A helical surface that mixes hydrocarbon side chains with amides, hydroxyls and a carboxylate poses a double problem: a binder must cover the nonpolar patches while finding partners for the polar groups it takes out of water. Here that surface belongs to a DUF3316 domain-containing protein from Vibrio, and the binder is an antibody Fv.

Target sequence: MNKLMTVAAGLLLSTSAFASNVTLHNDTTVTTSSFATKAEALDAGLSVAQNLSNMSQTELRIQLPVNAYQNVNNISIDNTKVKVEEFAQVRGEVQYRAIVDVDYHFDAKESR

Starting Fv: VH: QVQLQESGPGLVKPSETLSLTCTVSGFSDELIVIHWVRQAPGKGLEWLGVILSDEKKSYNTPFTSRLTISVDTSKNQFSLKLSSVTAADTAVYYCARNKKKGGLHWGQGTLVTVSS VL: EIVLTQSPDFQSVTPKEKVTITCRASQSVGNNLHWYQQKPDQSPKLLIKHASTLQSGIPSRFSGSGSGTDFTLTINSLEAEDAATYYCQQDSSSPYTFGQGTKLEIK

Here is the predicted structure of the unmutated complex.
Amino acid sequence: MNKLMTVAAGLLLSTSAFASNVTLHNDTTVTTSSFATKAEALDAGLSVAQNLSNMSQTELRIQLPVNAYQNVNNISIDNTKVKVEEFAQVRGEVQYRAIVDVDYHFDAKESR
Amino acid sequence: QVQLQESGPGLVKPSETLSLTCTVSGFSDELIVIHWVRQAPGKGLEWLGVILSDEKKSYNTPFTSRLTISVDTSKNQFSLKLSSVTAADTAVYYCARNKKKGGLHWGQGTLVTVSS
Amino acid sequence: EIVLTQSPDFQSVTPKEKVTITCRASQSVGNNLHWYQQKPDQSPKLLIKHASTLQSGIPSRFSGSGSGTDFTLTINSLEAEDAATYYCQQDSSSPYTFGQGTKLEIK
């Protein structure tokens, strides 16, 4: 290691080992409350999409899965898609909820 | 238009717990974000923390041991509890919500005085 | 934690004059810097968001500029009603932080 560190110090000095910033793309889902009608569920899903688009960087960092990375910044929503799911937990009581698919990207430091 | 109304006790004794609520009216959202900020008399503004209506939250570091922020989504009510208060916790307490991509819309505030 | 330092702390100003208030961040906040006006016994009022975007209902004599670490709030032709304390605020990173405030008084 002393020989490698001397040659590696030369290599590190000549190659300059930088932690590089990269742009990462990810997706996640946000599920809404349950409603009696599809229309209510759709409206709730669209509200989630709108509220995500209104979040600050700090709020996005809390809401979106990014905590596996270092120096996360420039979080941006790329696309949202609202799906309505029909379900029942009690016989004869159909309910609806929205599932919001969220595509996003951010800049981060590669963890090494 | 979104309306924010803080309510609280006005007076709290030292060592007790300060409890506040913030009621959000004027629209219904699935992902509401509420910030808490305070201002000691004659002093500047101090951010306490944030909670999302799905209960994700973050506290300012000095308050992590004493502060609890919570939400009752059925009532669109957000709550703040600060334990073990001293005279240094005397302040106007605000709840606030983010405007489009930044900037805060503030409630009117409620004064809490910590006094024996 | 990003520290915001405003200058000046206090200024006494003649009506119709131009006022400049600065805010310096200890590290870059991009354009995630907002300005508030607070009159006595009132909650803060958002004037400008994202460094330069004037909010609806705010007089055009207010403007903002800057990015990164250095920001300026400008009041062209000061009016008596502009006597207040002004704060900058960043929401680029947690915790949110505020400048210490700039108090303007009218001569």

Each substitution is judged by how a computed interface responds, so neither structures nor outcomes are measurements. Every mutant is built on and compared with the baseline, the best design so far. Numbering is sequential along each chain.

## VH p.Leu52Gln

With p.Leu52Gln in CDR-H2, predicted affinity is far lower. VH Leu52 rests against target Ile62 and Gln63, whereas the mutant cannot be placed reliably. Glutamine is similar in size but polar, so it probably covers that patch poorly.

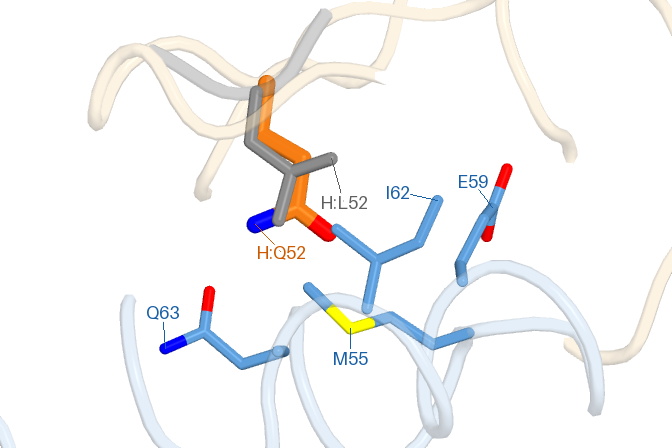
VH p.Leu52Gln overlaid on the baseline pose, with the old side chain gray, the new one orange, and target Met55, Glu59, Ile62 and Gln63 blue. Here and below, any dashes link polar atoms that lie close in one sampled model; the description keeps to bonds found in a majority of the models.

## VH p.Gly102Arg

The CDR-H3 substitution p.Gly102Arg ranks about the same and is not kept. Glycine grazes target Asn54, and arginine finds no lasting partner. VL Tyr96 gains a hydrogen bond to target Glu59, perhaps offsetting contacts that VH Lys101 loses with target Ser53 and Asn54.

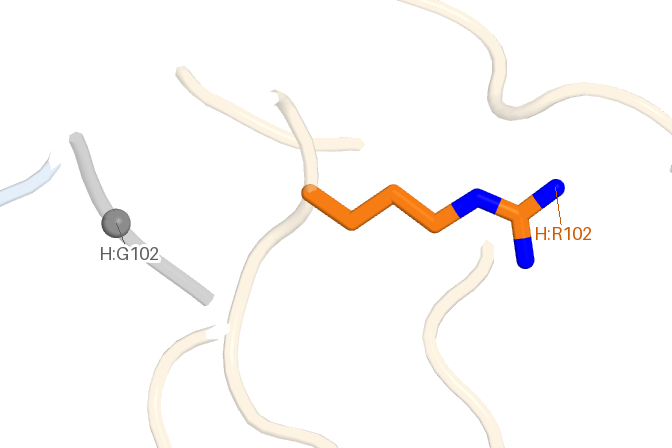
VH p.Gly102Arg, with the baseline overlaid on the mutant's pose and no target residue near enough to show.

## VH p.Leu31Ile

In CDR-H1, p.Leu31Ile is computed to be unfavorable. Leucine lies against target Leu52, Met55 and Gln63; isoleucine instead meets target Val48, with a backbone hydrogen bond to Asn51. Both side chains are nonpolar, so shape is the likely difference.

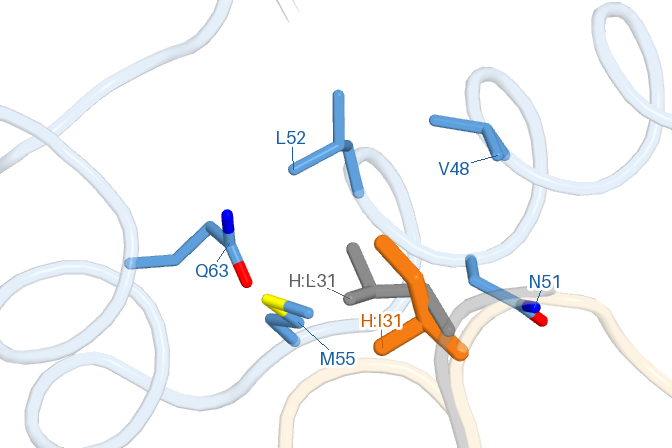
VH p.Leu31Ile beside target Val48, Asn51, Leu52, Met55 and Gln63.

## VH p.Asn98His

Predicted affinity decreases sharply with p.Asn98His in CDR-H3. The asparagine hydrogen-bonds to target Glu59 and the backbone of target Asn54. Histidine yields no dependable complex, possibly because its ring cannot reproduce the amide's bonding geometry.

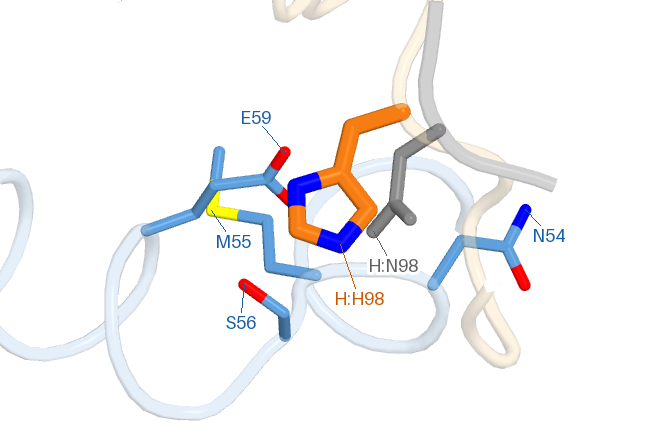
VH p.Asn98His overlaid on the baseline pose near target Asn54, Met55, Ser56 and Glu59.

## VH p.Leu52Asn

The p.Leu52Asn mutant ranks far worse. Leucine's contacts with target Ile62 and Gln63 give way to an uncertain placement, as with glutamine. This strengthens the inference that a polar amide cannot replace hydrocarbon here.

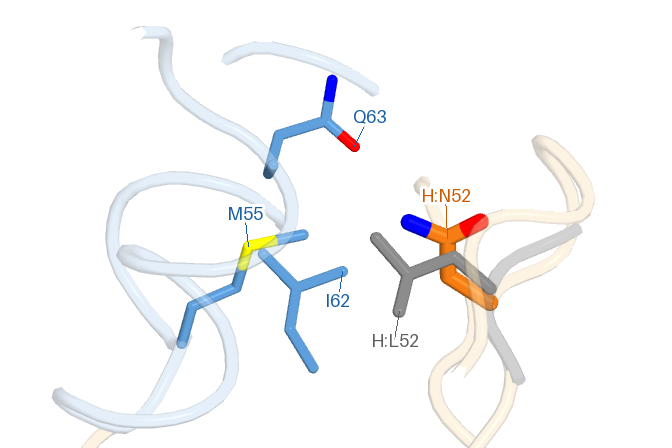
VH p.Leu52Asn overlaid on the baseline pose near target Met55, Ile62 and Gln63.

## VH p.Asn98Ala

Trimming the side chain with p.Asn98Ala is predicted to impair binding. Alanine only brushes target Glu59 and lacks the amide's hydrogen bonds, while VH Lys101 loses contact with target Ser53. A new bond from VL Tyr96 to target Glu59 apparently does not compensate.

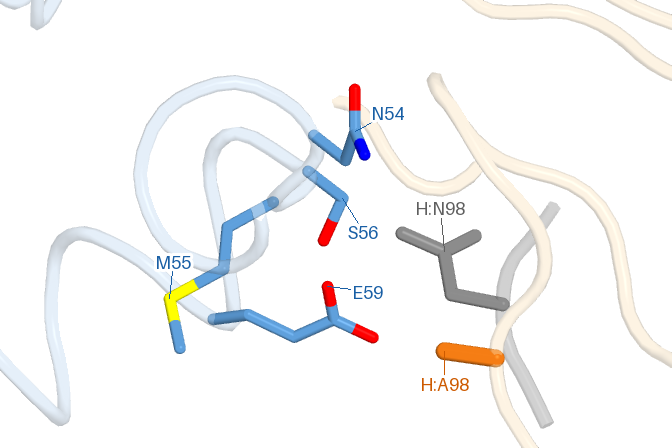
VH p.Asn98Ala beside target Asn54, Met55, Ser56 and Glu59.

## VH p.Leu52Ile

Predicted affinity increases with p.Leu52Ile, and this mutant becomes the baseline. Isoleucine retains target Ile62 and Gln63 and also reaches Met55, while VH Asp54 gains a hydrogen bond to target Gln63. Branching nearer the backbone seems to fit the same amount of hydrocarbon more closely to this patch.

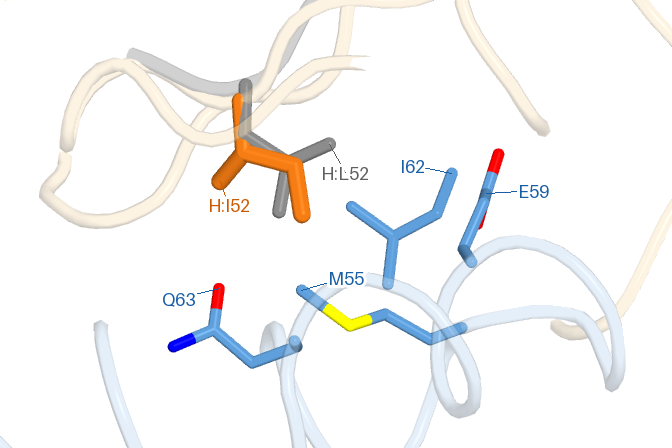
VH p.Leu52Ile beside target Met55, Glu59, Ile62 and Gln63.

## VH p.Lys99Met

In CDR-H3, p.Lys99Met is computed to be highly unfavorable. Lysine makes only glancing contact with target Asn54, yet the mutant has no trustworthy placement. The contacts do not explain so large an effect.

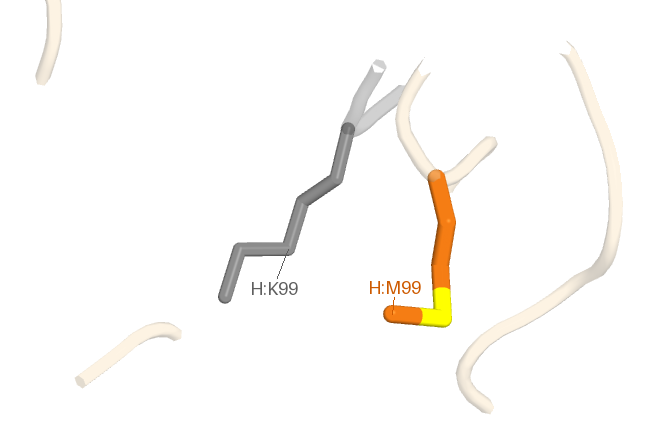
VH p.Lys99Met, with no target residue near enough to show.

## VH p.Ile52Val

Predicted affinity is much lower with p.Ile52Val. Isoleucine spans target Met55, Ile62 and Gln63, but with valine the complex becomes uncertain. Valine branches the same way and is a carbon shorter, which suggests that reach matters as well as nonpolar character.

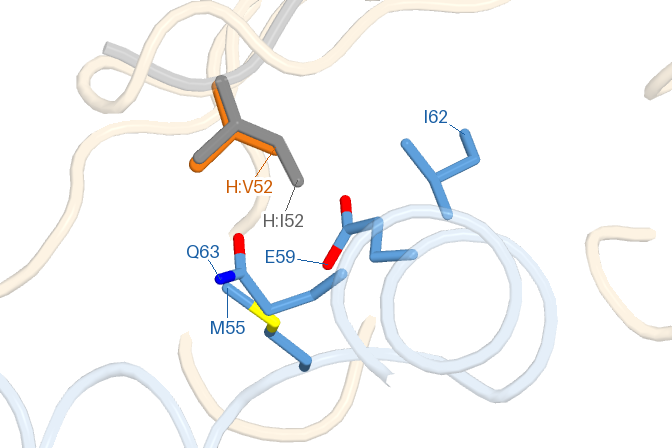
VH p.Ile52Val overlaid on the baseline pose near target Met55, Glu59, Ile62 and Gln63.

## VH p.Leu31Tyr

The p.Leu31Tyr mutant ranks worse. In this baseline, leucine touches target Val48, Leu52, Met55 and Gln63; tyrosine trades Leu52 and Met55 for Val30. VH Lys56 gains a bond to the target Gln63 backbone, but VH Asp54 loses its bond to that residue, and VH Glu30 leaves target Ala44 and Val48. Isoleucine here also gives up target Leu52 and Met55, so that contact probably matters.

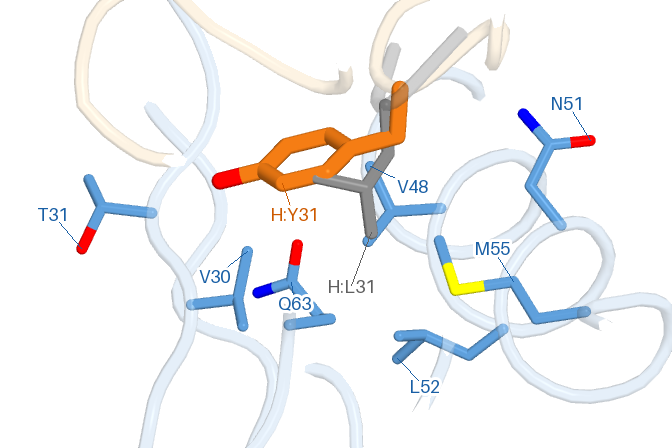
VH p.Leu31Tyr among target residues including Val30, Val48, Leu52, Met55 and Gln63.

## VH p.Lys101Leu

The CDR-H3 substitution p.Lys101Leu is predicted to impair binding severely. Lysine lies against target Asn54 and hydrogen-bonds with the target backbone at Ser53 and Asn54. The mutant cannot be positioned with confidence; a purely nonpolar side chain may be a poor match for this polar edge.

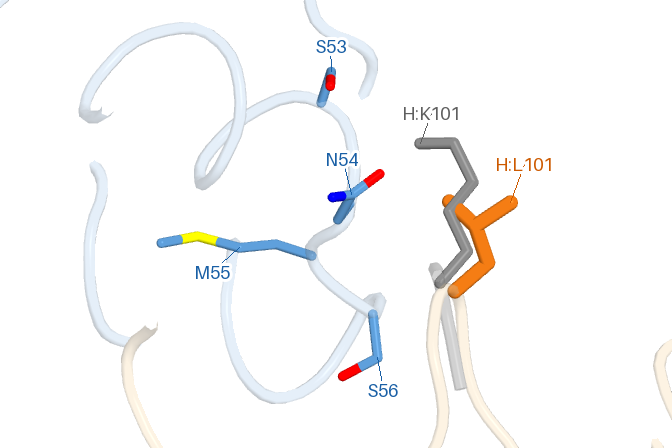
VH p.Lys101Leu beside target Ser53, Asn54, Met55 and Ser56.

## VH p.His35Arg

With p.His35Arg in CDR-H1, predicted affinity decreases steeply. Histidine's hydrogen bond to target Glu59 becomes a salt bridge, but the Fv shifts and VH Lys101 loses its hold on target Ser53 and Asn54. Accommodating the longer side chain apparently costs more than the charge pair returns.

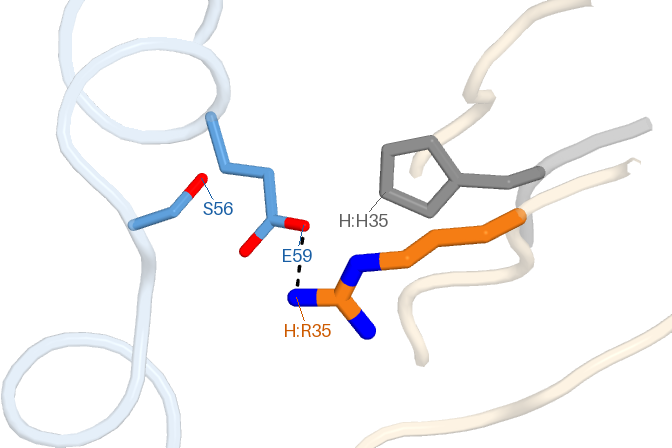
VH p.His35Arg beside target Ser56 and Glu59.

## VH p.Glu30Leu

Predicted affinity is essentially unchanged by p.Glu30Leu in CDR-H1, so the baseline stands. Leucine keeps contact with target Thr32 and Val48 and a backbone bond to Asn51, but loses target Ala44 and the hydrogen bonds to Ser33 and Ser47. Those bonds may be worth little more than the bonds to water they replace.

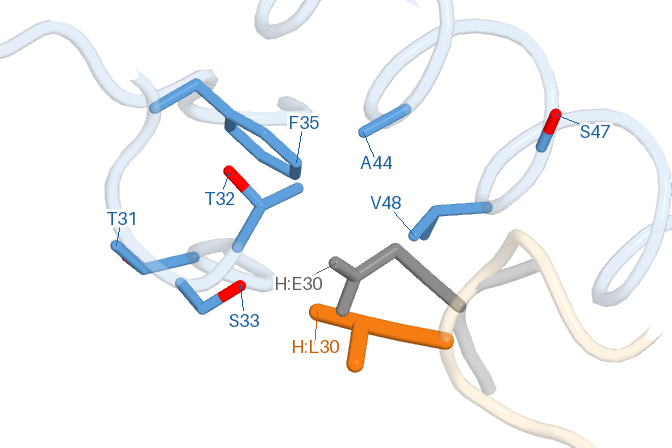
VH p.Glu30Leu among target residues including Thr32, Ser33, Ala44, Ser47 and Val48.

## VH p.Asn98Tyr

The p.Asn98Tyr substitution is computed to be unfavorable. The ring lies against target Met55, Ser56 and Glu59 without asparagine's hydrogen bonds, and VH Lys101 no longer rests on target Asn54. Since the smaller histidine fares worse still, bonding geometry seems a better explanation than bulk alone.

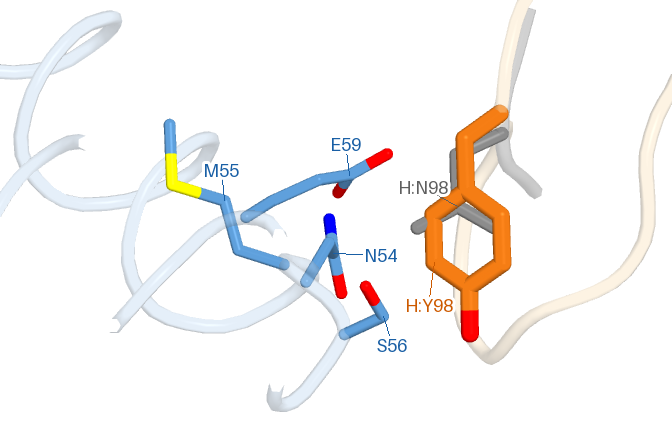
VH p.Asn98Tyr beside target Asn54, Met55, Ser56 and Glu59.

## VH p.Ser58Asp

In CDR-H2, p.Ser58Asp is predicted to improve binding and joins the baseline. Serine and aspartate both touch target Ile62, so the local contact does not explain the gain. The effect may be indirect, as the VL Ser93 backbone now hydrogen-bonds to target Thr58.

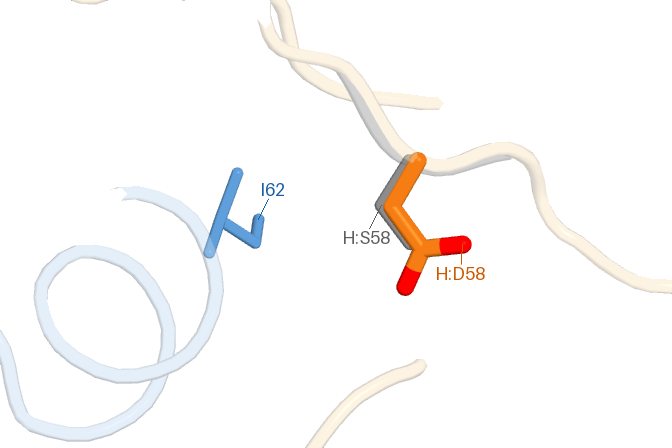
VH p.Ser58Asp beside target Ile62.

## VL p.Ser92Asn

The CDR-L3 mutant p.Ser92Asn ranks roughly level with the baseline and is not carried forward. Serine's backbone bond to target Arg61 gives way to faint contacts with target Gln57, Thr58 and Arg61, and VH Leu31 loses target Val30. Neither lost interaction appears decisive.

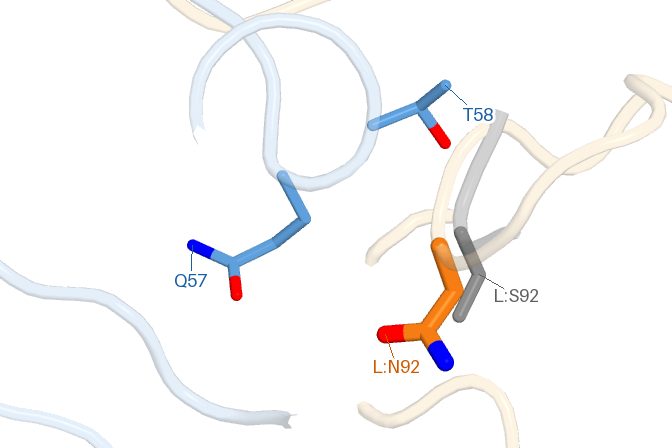
VL p.Ser92Asn beside target Gln57 and Thr58.

## What the predictions favor

The best design carries VH p.Leu52Ile/p.Ser58Asp. It ranks far better than the start, and its interface is predicted with confidence.

Final Fv: VH: QVQLQESGPGLVKPSETLSLTCTVSGFSDELIVIHWVRQAPGKGLEWLGVIISDEKKDYNTPFTSRLTISVDTSKNQFSLKLSSVTAADTAVYYCARNKKKGGLHWGQGTLVTVSS VL: EIVLTQSPDFQSVTPKEKVTITCRASQSVGNNLHWYQQKPDQSPKLLIKHASTLQSGIPSRFSGSGSGTDFTLTINSLEAEDAATYYCQQDSSSPYTFGQGTKLEIK

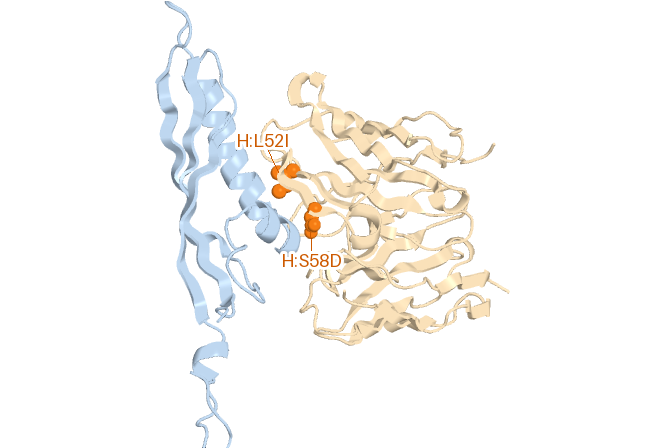
The whole final complex, with the target pale blue, the Fv pale orange and the side chains from VH p.Leu52Ile/p.Ser58Asp as orange spheres.

The predictions favor closely fitted aliphatic side chains around target Met55: leucine at VH 31, which also reaches target Leu52, and isoleucine at VH 52, which also covers target Ile62 and Gln63. At target Glu59 they favor compact hydrogen-bonding partners, VH His35 and Asn98. They also prefer lysine at VH 101, against the target backbone at Ser53 and Asn54, and, for less clear reasons, lysine at VH 99 and aspartate at VH 58.

VH 30 tolerates leucine and VL 92 asparagine, and VH 102 accepts arginine, all without predicted gain. The changes computed to be unfavorable, and so best avoided, are amides or the shorter valine at VH 52, isoleucine or tyrosine at VH 31, nonpolar replacements for VH Lys99 or Lys101, loss of the VH Asn98 amide, and arginine at VH 35, whose salt bridge comes with a displaced Fv.